Target, a GntR-family transcriptional regulator from Corynebacterium: MAESSDLLTPTKDAYRSVRTAILRGGLKPGEKLSPSALGKELGVSAGVVREALTRLTAEYLVSAEKNKGFRVYEITLDGLKHLSELRQLVEPAALAQSIEEGDVAWESEIIAAHHRLRRAPGQGTEVDDQGSDVHMLAHRRFHMALLSACGNPMMLETCRSLWDAGELYRRWGAARRDSAVWMKEHEDLVGHCLDRNIPAATELLRRHIGGTVEAVTELLATGGAYPVTELREE

Starting minibinder, 79 residues: MMTKEEVMLKVFKEIKEKFGIIVEPLSEDDPDEIFATNPKSKKQKEEILKFVDEQVDKYLENEEEAKRLKGMFRRIFKS

Predicted starting complex, target first:
Amino acid sequence: MAESSDLLTPTKDAYRSVRTAILRGGLKPGEKLSPSALGKELGVSAGVVREALTRLTAEYLVSAEKNKGFRVYEITLDGLKHLSELRQLVEPAALAQSIEEGDVAWESEIIAAHHRLRRAPGQGTEVDDQGSDVHMLAHRRFHMALLSACGNPMMLETCRSLWDAGELYRRWGAARRDSAVWMKEHEDLVGHCLDRNIPAATELLRRHIGGTVEAVTELLATGGAYPVTELREE
Amino acid sequence: MMTKEEVMLKVFKEIKEKFGIIVEPLSEDDPDEIFATNPKSKKQKEEILKFVDEQVDKYLENEEEAKRLKGMFRRIFKS
Repeated sequence: MAESSDLLTPTKDAYRSVRTAILRGGLKPGEKLSPSALGKELGVSAGVVREALTRLTAEYLVSAEKNKGFRVYEITLDGLKHLSELRQLVEPAALAQSIEEGDVAWESEIIAAHHRLRRAPGQGTEVDDQGSDVHMLAHRRFHMALLSACGNPMMLETCRSLWDAGELYRRWGAARRDSAVWMKEHEDLVGHCLDRNIPAATELLRRHIGGTVEAVTELLATGGAYPVTELREE
Repeated sequence: MMTKEEVMLKVFKEIKEKFGIIVEPLSEDDPDEIFATNPKSKKQKEEILKFVDEQVDKYLENEEEAKRLKGMFRRIFKS
């Protein structure tokens, strides 16, 4: 039957459209999502949109609360900490499997992805919106490339979802600053992967993930140079 | 005749070529996850959406599918 090839189903169209808008920054954290309004805009029913939004709740991109409807997931310092803790459990585990299973093609891909990240606009502290988007894509692709030889598709899907939930914080929270130390960590991750040094690679990745939370916390406490988007109240 | 999915992917490439705006699947095996960069201005956004309407109408004959595909692009680029 051709239903599985119906990647074009109305629910998939709605899911795709809303998800992309959230991650691109066209729908901001805490913004109310009206199934009827989105349905008219997307050419689908409100019920189809509701189904798509429900799927997005499992990915930490949409929240649904009784009597309050759907909203883009809110960002908070506690939410960032919780997300980071979960990422520190899952991403290093996926990386370990990727290193165990990766072949020469995988090695070539992570080298190419690292090269693209180094060359992407937005290295440093000053970026415009266009350069920031390109850099964010290269950064995502690099990290997903590191994990790509992991043989557990459920683990990979979880890592992708958690990464994307983190994009809300990268776009709307404290700006992610590229520094020589941070870029060196990416270079060192590649080196450990190529050396098949699982303990060094996984520990560095864990610290890399946790260091982001520490940098944001420190920036807020010192009144750093980067503006911080006001955290929304319920 | 092109399917809606083939038209979508073709239009992604054309947007990148014409405007330098990245719109592409995040996975080569599963086009459900899309990455899109922001247009540089409101004017460019309008130009892109007009282009999308023209290309979708050019390649895709099914009116209901064309409407949904155009809606997808409008949502993706809506500020």

The site is mostly helical and rich in charged side chains. The binder's first and third helices meet a patch around target Asp13, Arg16 and Glu41, while its strands and loops reach target Asp133, Leu137, Arg140 and Arg141. All structures and outcomes here are computed, and none has been checked by experiment.

## Design 1: Thr37Glu

Q: Binder Thr37 sits in a loop against target Asp133. Is Thr37Glu predicted to improve on the starting design?

A: No, it is a large step backward, with no reliable bound pose. Repulsion from Asp133 may contribute in this sequence context.

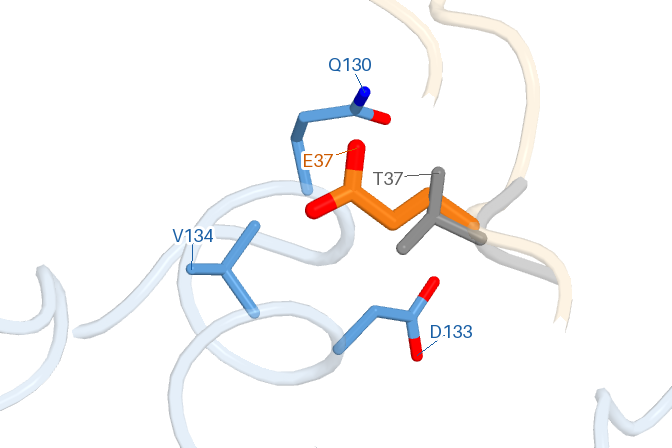
Thr37Glu overlaid on the earlier pose, with the old side chain gray, the new one orange, and target Gln130, Asp133 and Val134 blue. Dashes in these pictures mark polar contacts in a single prediction; the text follows the consensus of the predictions, so the two can differ.

## Design 2: Phe77Asp

Q: Phe77, in the binder's third helix, only grazes target Arg24. What does Phe77Asp do to the interaction?

A: It is predicted to loosen it greatly, leaving no convincing complex. So slight a contact does not explain this; the ring may support the binder's own fold.

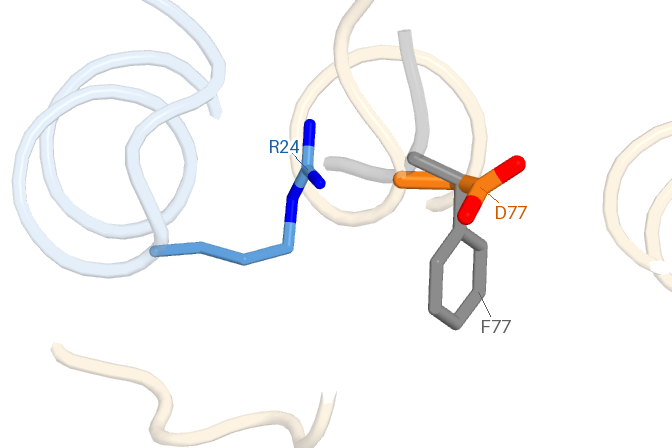
Phe77Asp overlaid on the earlier pose, beside target Arg24.

## Design 3: Leu26Tyr/Glu33Val

Q: In the loop between the binder's strands, Leu26 rests on target Arg140. Binder Glu33 touches target Arg19 and pairs with Arg140, but lies near acidic Glu157 and Asp164. How does Leu26Tyr/Glu33Val rate?

A: Strongly beneficial in the prediction, and it becomes the working design. Tyr26 touches target Leu137 and Arg140, with a backbone hydrogen bond to Arg141. Val33 meets target Arg19 and Leu23, and binder Asp30 gains a salt bridge to Arg140. Better packing and less repulsion could both contribute.

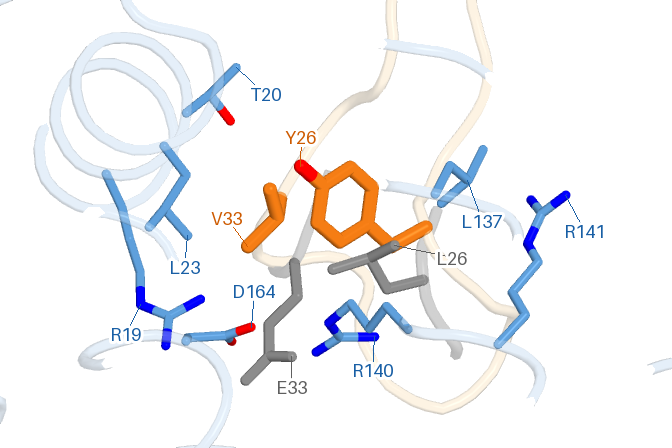
Leu26Tyr/Glu33Val among target Arg19, Leu23, Leu137, Arg140 and Arg141.

## Design 4: Tyr26Phe/Arg68Glu

Q: Binder Tyr26 lies on target Leu137 and Arg140, while Arg68, in the binder's third helix, forms a salt bridge with target Asp13. What should we anticipate from Tyr26Phe/Arg68Glu?

A: A steep decline in predicted binding, with no dependable pose. Placing an acid opposite Asp13 is a likely cause, though losing the tyrosine hydroxyl may also matter.

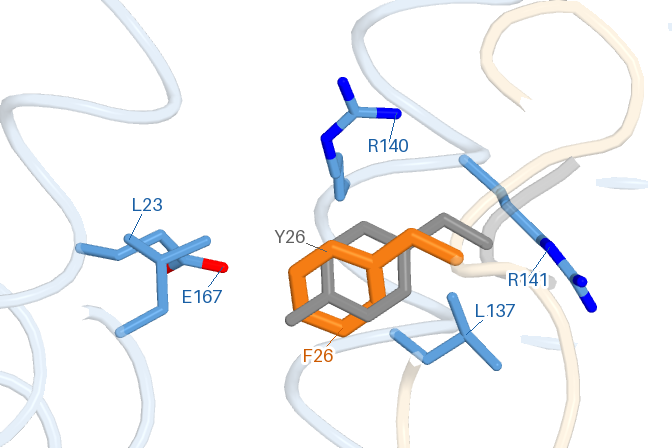
Tyr26Phe with target Leu137, Arg140 and Arg141.

## Design 5: Glu65Trp/Arg68Phe

Q: In the binder's third helix, Glu65 makes no lasting contact, while Arg68 touches target Pro10, Asp13 and Val44. Does Glu65Trp/Arg68Phe favor or disfavor complex formation?

A: It is predicted to disfavor it. Trp65 finds no steady partner, and Phe68 lies against target Asp13 and Leu42. That packing probably cannot replace the salt bridge, although neither mutation is tested alone.

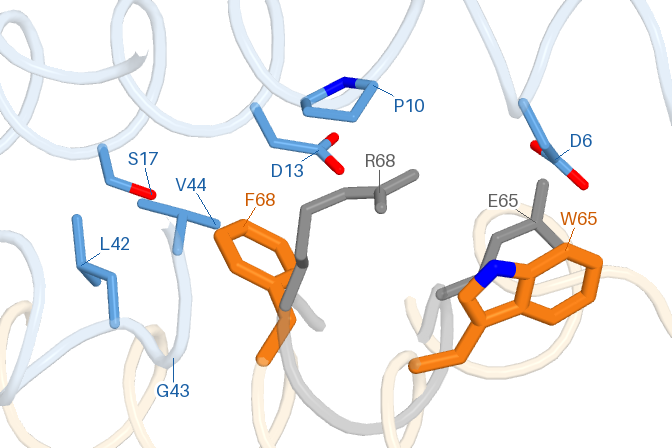
Glu65Trp/Arg68Phe with target Pro10, Asp13, Leu42 and Val44.

## Design 6: Asp30His/Arg75Lys

Q: Binder loop residue Asp30 pairs with target Arg140 and Arg160. Arg75, in the binder's third helix, pairs with target Glu41 and hydrogen-bonds to the backbone of Gly26. Does Asp30His/Arg75Lys improve on the working design?

A: No, predicted binding is far worse, and the binder's placement is uncertain. Histidine gives up the negative charge and lysine has fewer hydrogen-bonding options, so either could be responsible.

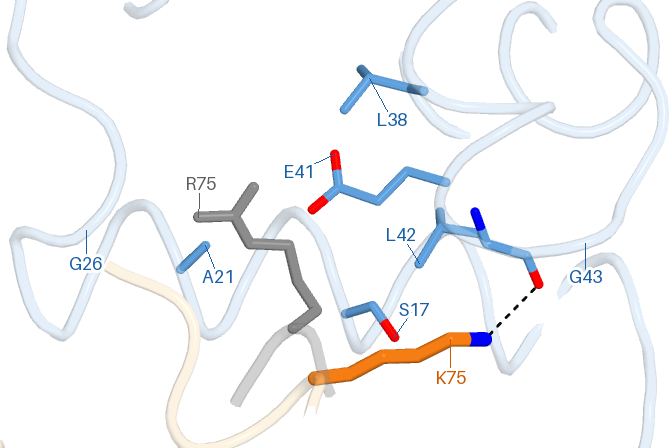
Arg75Lys with target Gly26, Glu41 and Leu42.

## Design 7: Thr37Glu

Q: In the working design, binder Thr37 touches target Gln130. What does Thr37Glu do to the interaction here?

A: It loosens the modelled interaction considerably. Glu37 still touches Gln130, but binder Arg75 loses its hydrogen bond to target Gly26, and binder Lys78 its salt bridge to target Glu41. The cost may come from a shift in how this binder sits.

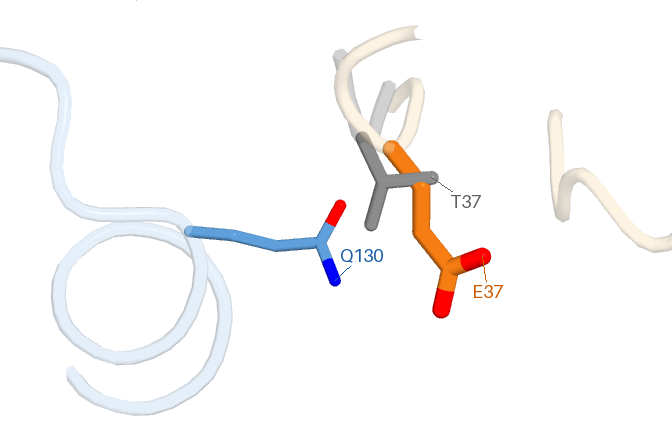
Thr37Glu beside target Gln130.

## Design 8: Thr3Tyr/Phe35Trp/Lys67Tyr

Q: Binder Thr3 and Lys67 touch target Asp6 and Gly43, respectively. Phe35, on the binder's second strand, rests on target Asp133, Val134 and Leu137. How does Thr3Tyr/Phe35Trp/Lys67Tyr rate?

A: Most likely very harmful, with no credible complex predicted. Tryptophan may crowd the phenylalanine's site, but the mutations cannot be separated.

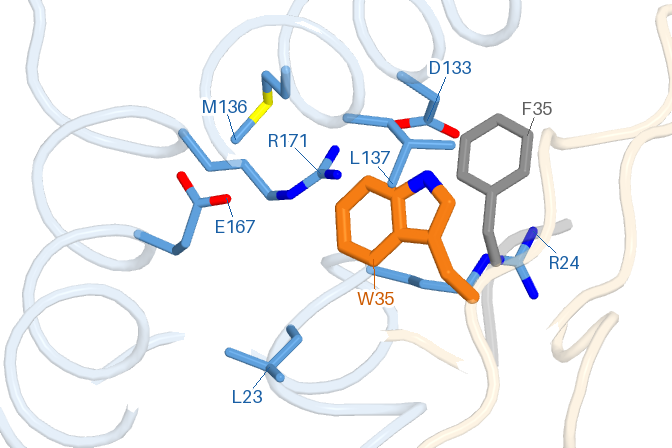
Phe35Trp with target Leu23, Arg24, Asp133 and Leu137.

## Design 9: Thr3Asn/Lys4Tyr/Thr37Ser

Q: Binder Thr3 and Thr37 touch target Asp6 and Gln130, and Lys4, in the binder's first helix, pairs with target Asp13. What should we expect from Thr3Asn/Lys4Tyr/Thr37Ser?

A: A large drop in computed binding. Asn3 has no steady contact, Ser37 keeps Gln130, and Tyr4 touches Asp13 without a salt bridge. The missing charge pair is one plausible cause.

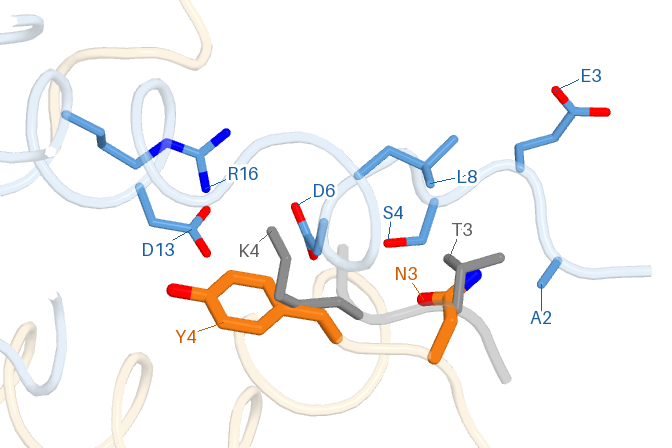
Thr3Asn/Lys4Tyr with target Asp6, Leu8, Asp13 and Arg16.

## Design 10: Val33Arg

Q: Binder Val33 nestles against target Arg19 and Leu23. Is complex formation favored or disfavored by Val33Arg?

A: Strongly disfavored in the prediction, which yields no trustworthy pose. With the loop as it stands, arginine may be unable to find a position that offsets the positive charge of Arg19.

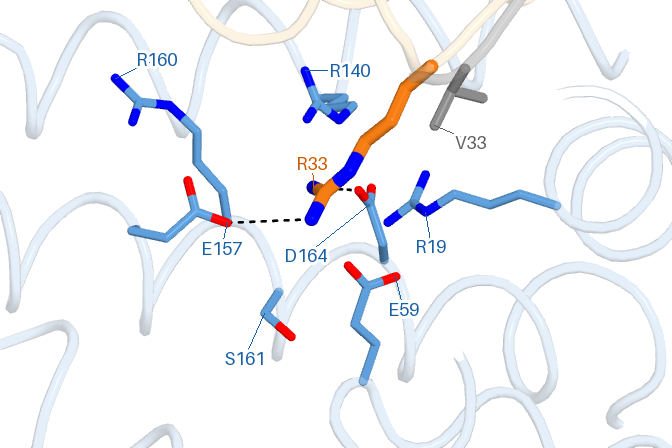
Val33Arg with target Arg19, Glu59, Arg140 and Glu157.

## Design 11: Val33Tyr/Met72Leu

Q: Binder Val33 contacts target Arg19 and Leu23, and Met72, in the binder's third helix, contacts target Ser17. Is Val33Tyr/Met72Leu predicted to be an improvement?

A: No, it is a big step backward. Tyr33 touches target Arg140 and hydrogen-bonds to the backbone of Leu23, while Leu72 touches target Arg16 and Ser17. However, binder Arg75 and Lys78 lose their bonds to target Gly26 and Glu41, respectively, which may outweigh the gains.

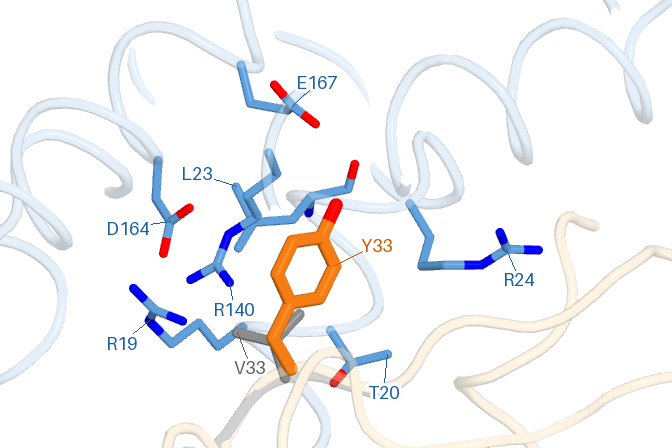
Val33Tyr with target Arg19, Leu23 and Arg140.

## Design 12: Pro25Trp/Thr37Asn

Q: Pro25, on the binder's first strand, hydrogen-bonds through its backbone to target Arg141, and binder Thr37 touches target Gln130. What does Pro25Trp/Thr37Asn do to the interaction?

A: It sharply loosens the predicted interaction, and no clear pose emerges. Proline may hold the backbone in a useful shape, though Asn37 could share the blame.

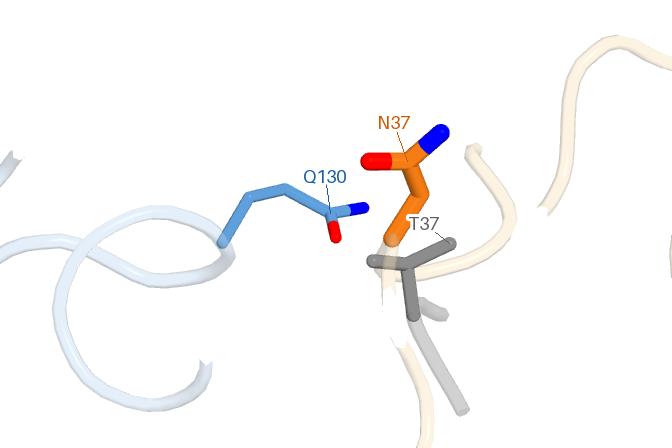
Thr37Asn overlaid on the earlier pose, beside target Gln130.

## Design 13: Asp29Asn/Asp32Gly

Q: Between the binder's strands, Asp29 brushes target Arg160 and Asp32 leans on target Tyr15. How does Asp29Asn/Asp32Gly rate?

A: Very harmful to predicted binding. Neither new residue holds a contact. Binder Tyr26 loses target Leu137 and Arg141, and binder Asp30 loses its salt bridge to target Arg140. Glycine's flexibility, the reduced negative charge, or both may unsettle the loop.

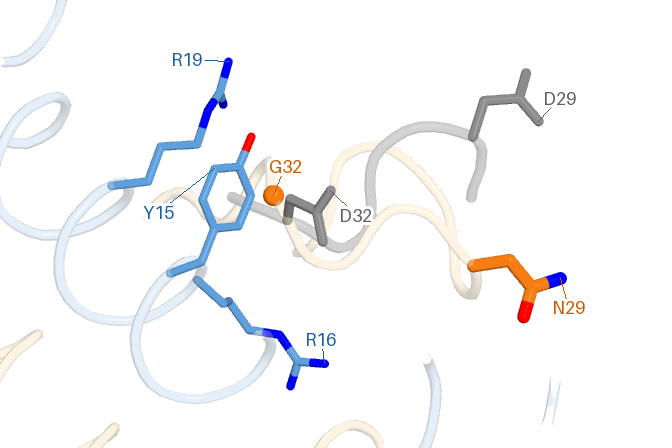
Asp29Asn/Asp32Gly with target Tyr15, Arg16 and Arg19.

## Design 14: Tyr26Leu/Val33Arg/Thr37Glu

Q: Binder Tyr26 lies on target Leu137 and Arg140, Val33 on target Arg19 and Leu23, and Thr37 on target Gln130. What should we anticipate from Tyr26Leu/Val33Arg/Thr37Glu?

A: An improvement in predicted binding, making this the working design. Arg33 forms salt bridges with target Glu59 and Glu157 and hydrogen-bonds to Tyr15, despite nearby Arg19. Leu26 touches target Arg140, and Glu37 touches target Val134.

Val33Arg and Thr37Glu each fare badly alone, so context matters; perhaps the smaller Leu26 lets the loop accommodate arginine. This sequence also differs from design 1 only in having arginine instead of glutamate at position 33, suggesting that a positive charge suits the acidic patch.

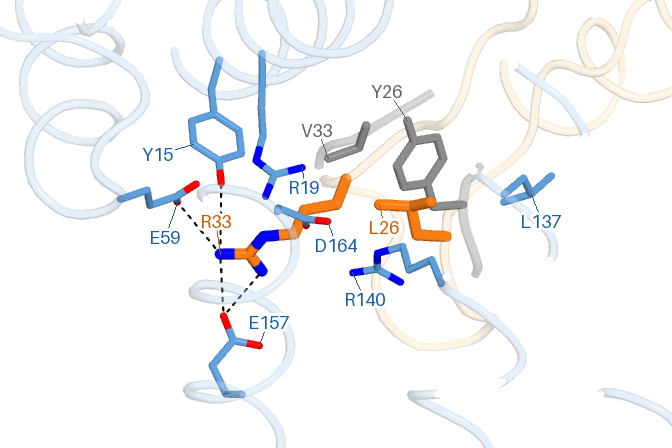
Tyr26Leu/Val33Arg with target Tyr15, Arg19, Glu59, Arg140 and Glu157.

## Design 15: Ser27Glu

Q: Binder loop residue Ser27 has no consistent contact with the target. Does Ser27Glu favor or disfavor complex formation?

A: It is predicted to favor it, and the mutation is kept. Glu27 forms salt bridges with target Arg140 and Arg160, and binder Pro25 regains its backbone hydrogen bond to target Arg141. Glutamate probably supplies the reach and charge that serine lacks.

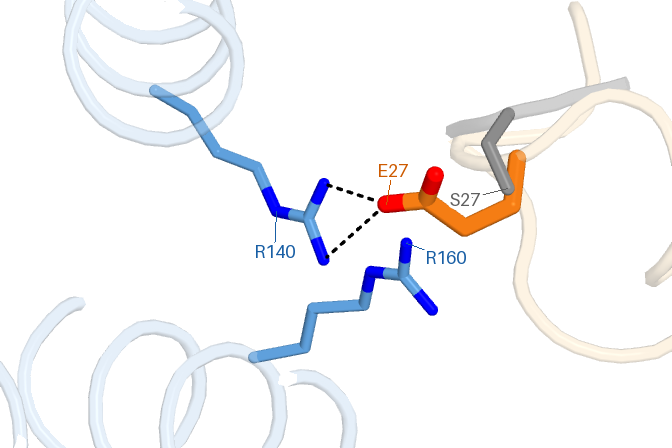
Ser27Glu with target Arg140 and Arg160.

## What the predictions favor

Design 15 ranks best overall, with far better predicted binding than the start, from which it differs by Ser27Glu/Glu33Arg/Thr37Glu.

Its sequence: MMTKEEVMLKVFKEIKEKFGIIVEPLEEDDPDRIFAENPKSKKQKEEILKFVDEQVDKYLENEEEAKRLKGMFRRIFKS

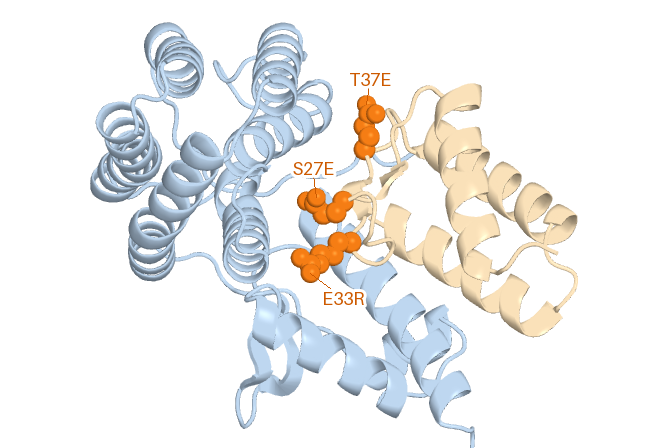
The final complex, with the target pale blue, the binder pale orange, and side chains that differ from the start as orange spheres.

The predictions favor matching charges locally. In the binder's loop, that means an acid at 27 for target Arg140 and Arg160, and arginine at 33 for target Glu157 when accompanied by Leu26 and Glu37. Valine at 33 with tyrosine at 26 is a lower-ranked alternative. Elsewhere, the best design keeps binder Lys4 and Arg68 opposite target Asp13, binder Arg75 and Lys78 opposite target Glu41, and binder Asp32 opposite target Arg16. Binder Phe35 supplies hydrophobic packing on target Leu137.

The predictions disfavor aspartate in place of binder Phe77, and Val33Arg or Thr37Glu made alone. They also disfavor combinations that remove the positive charge at binder position 4 or 68, strip acids from the loop, or put tryptophan at 25 or 35, though those effects are not isolated.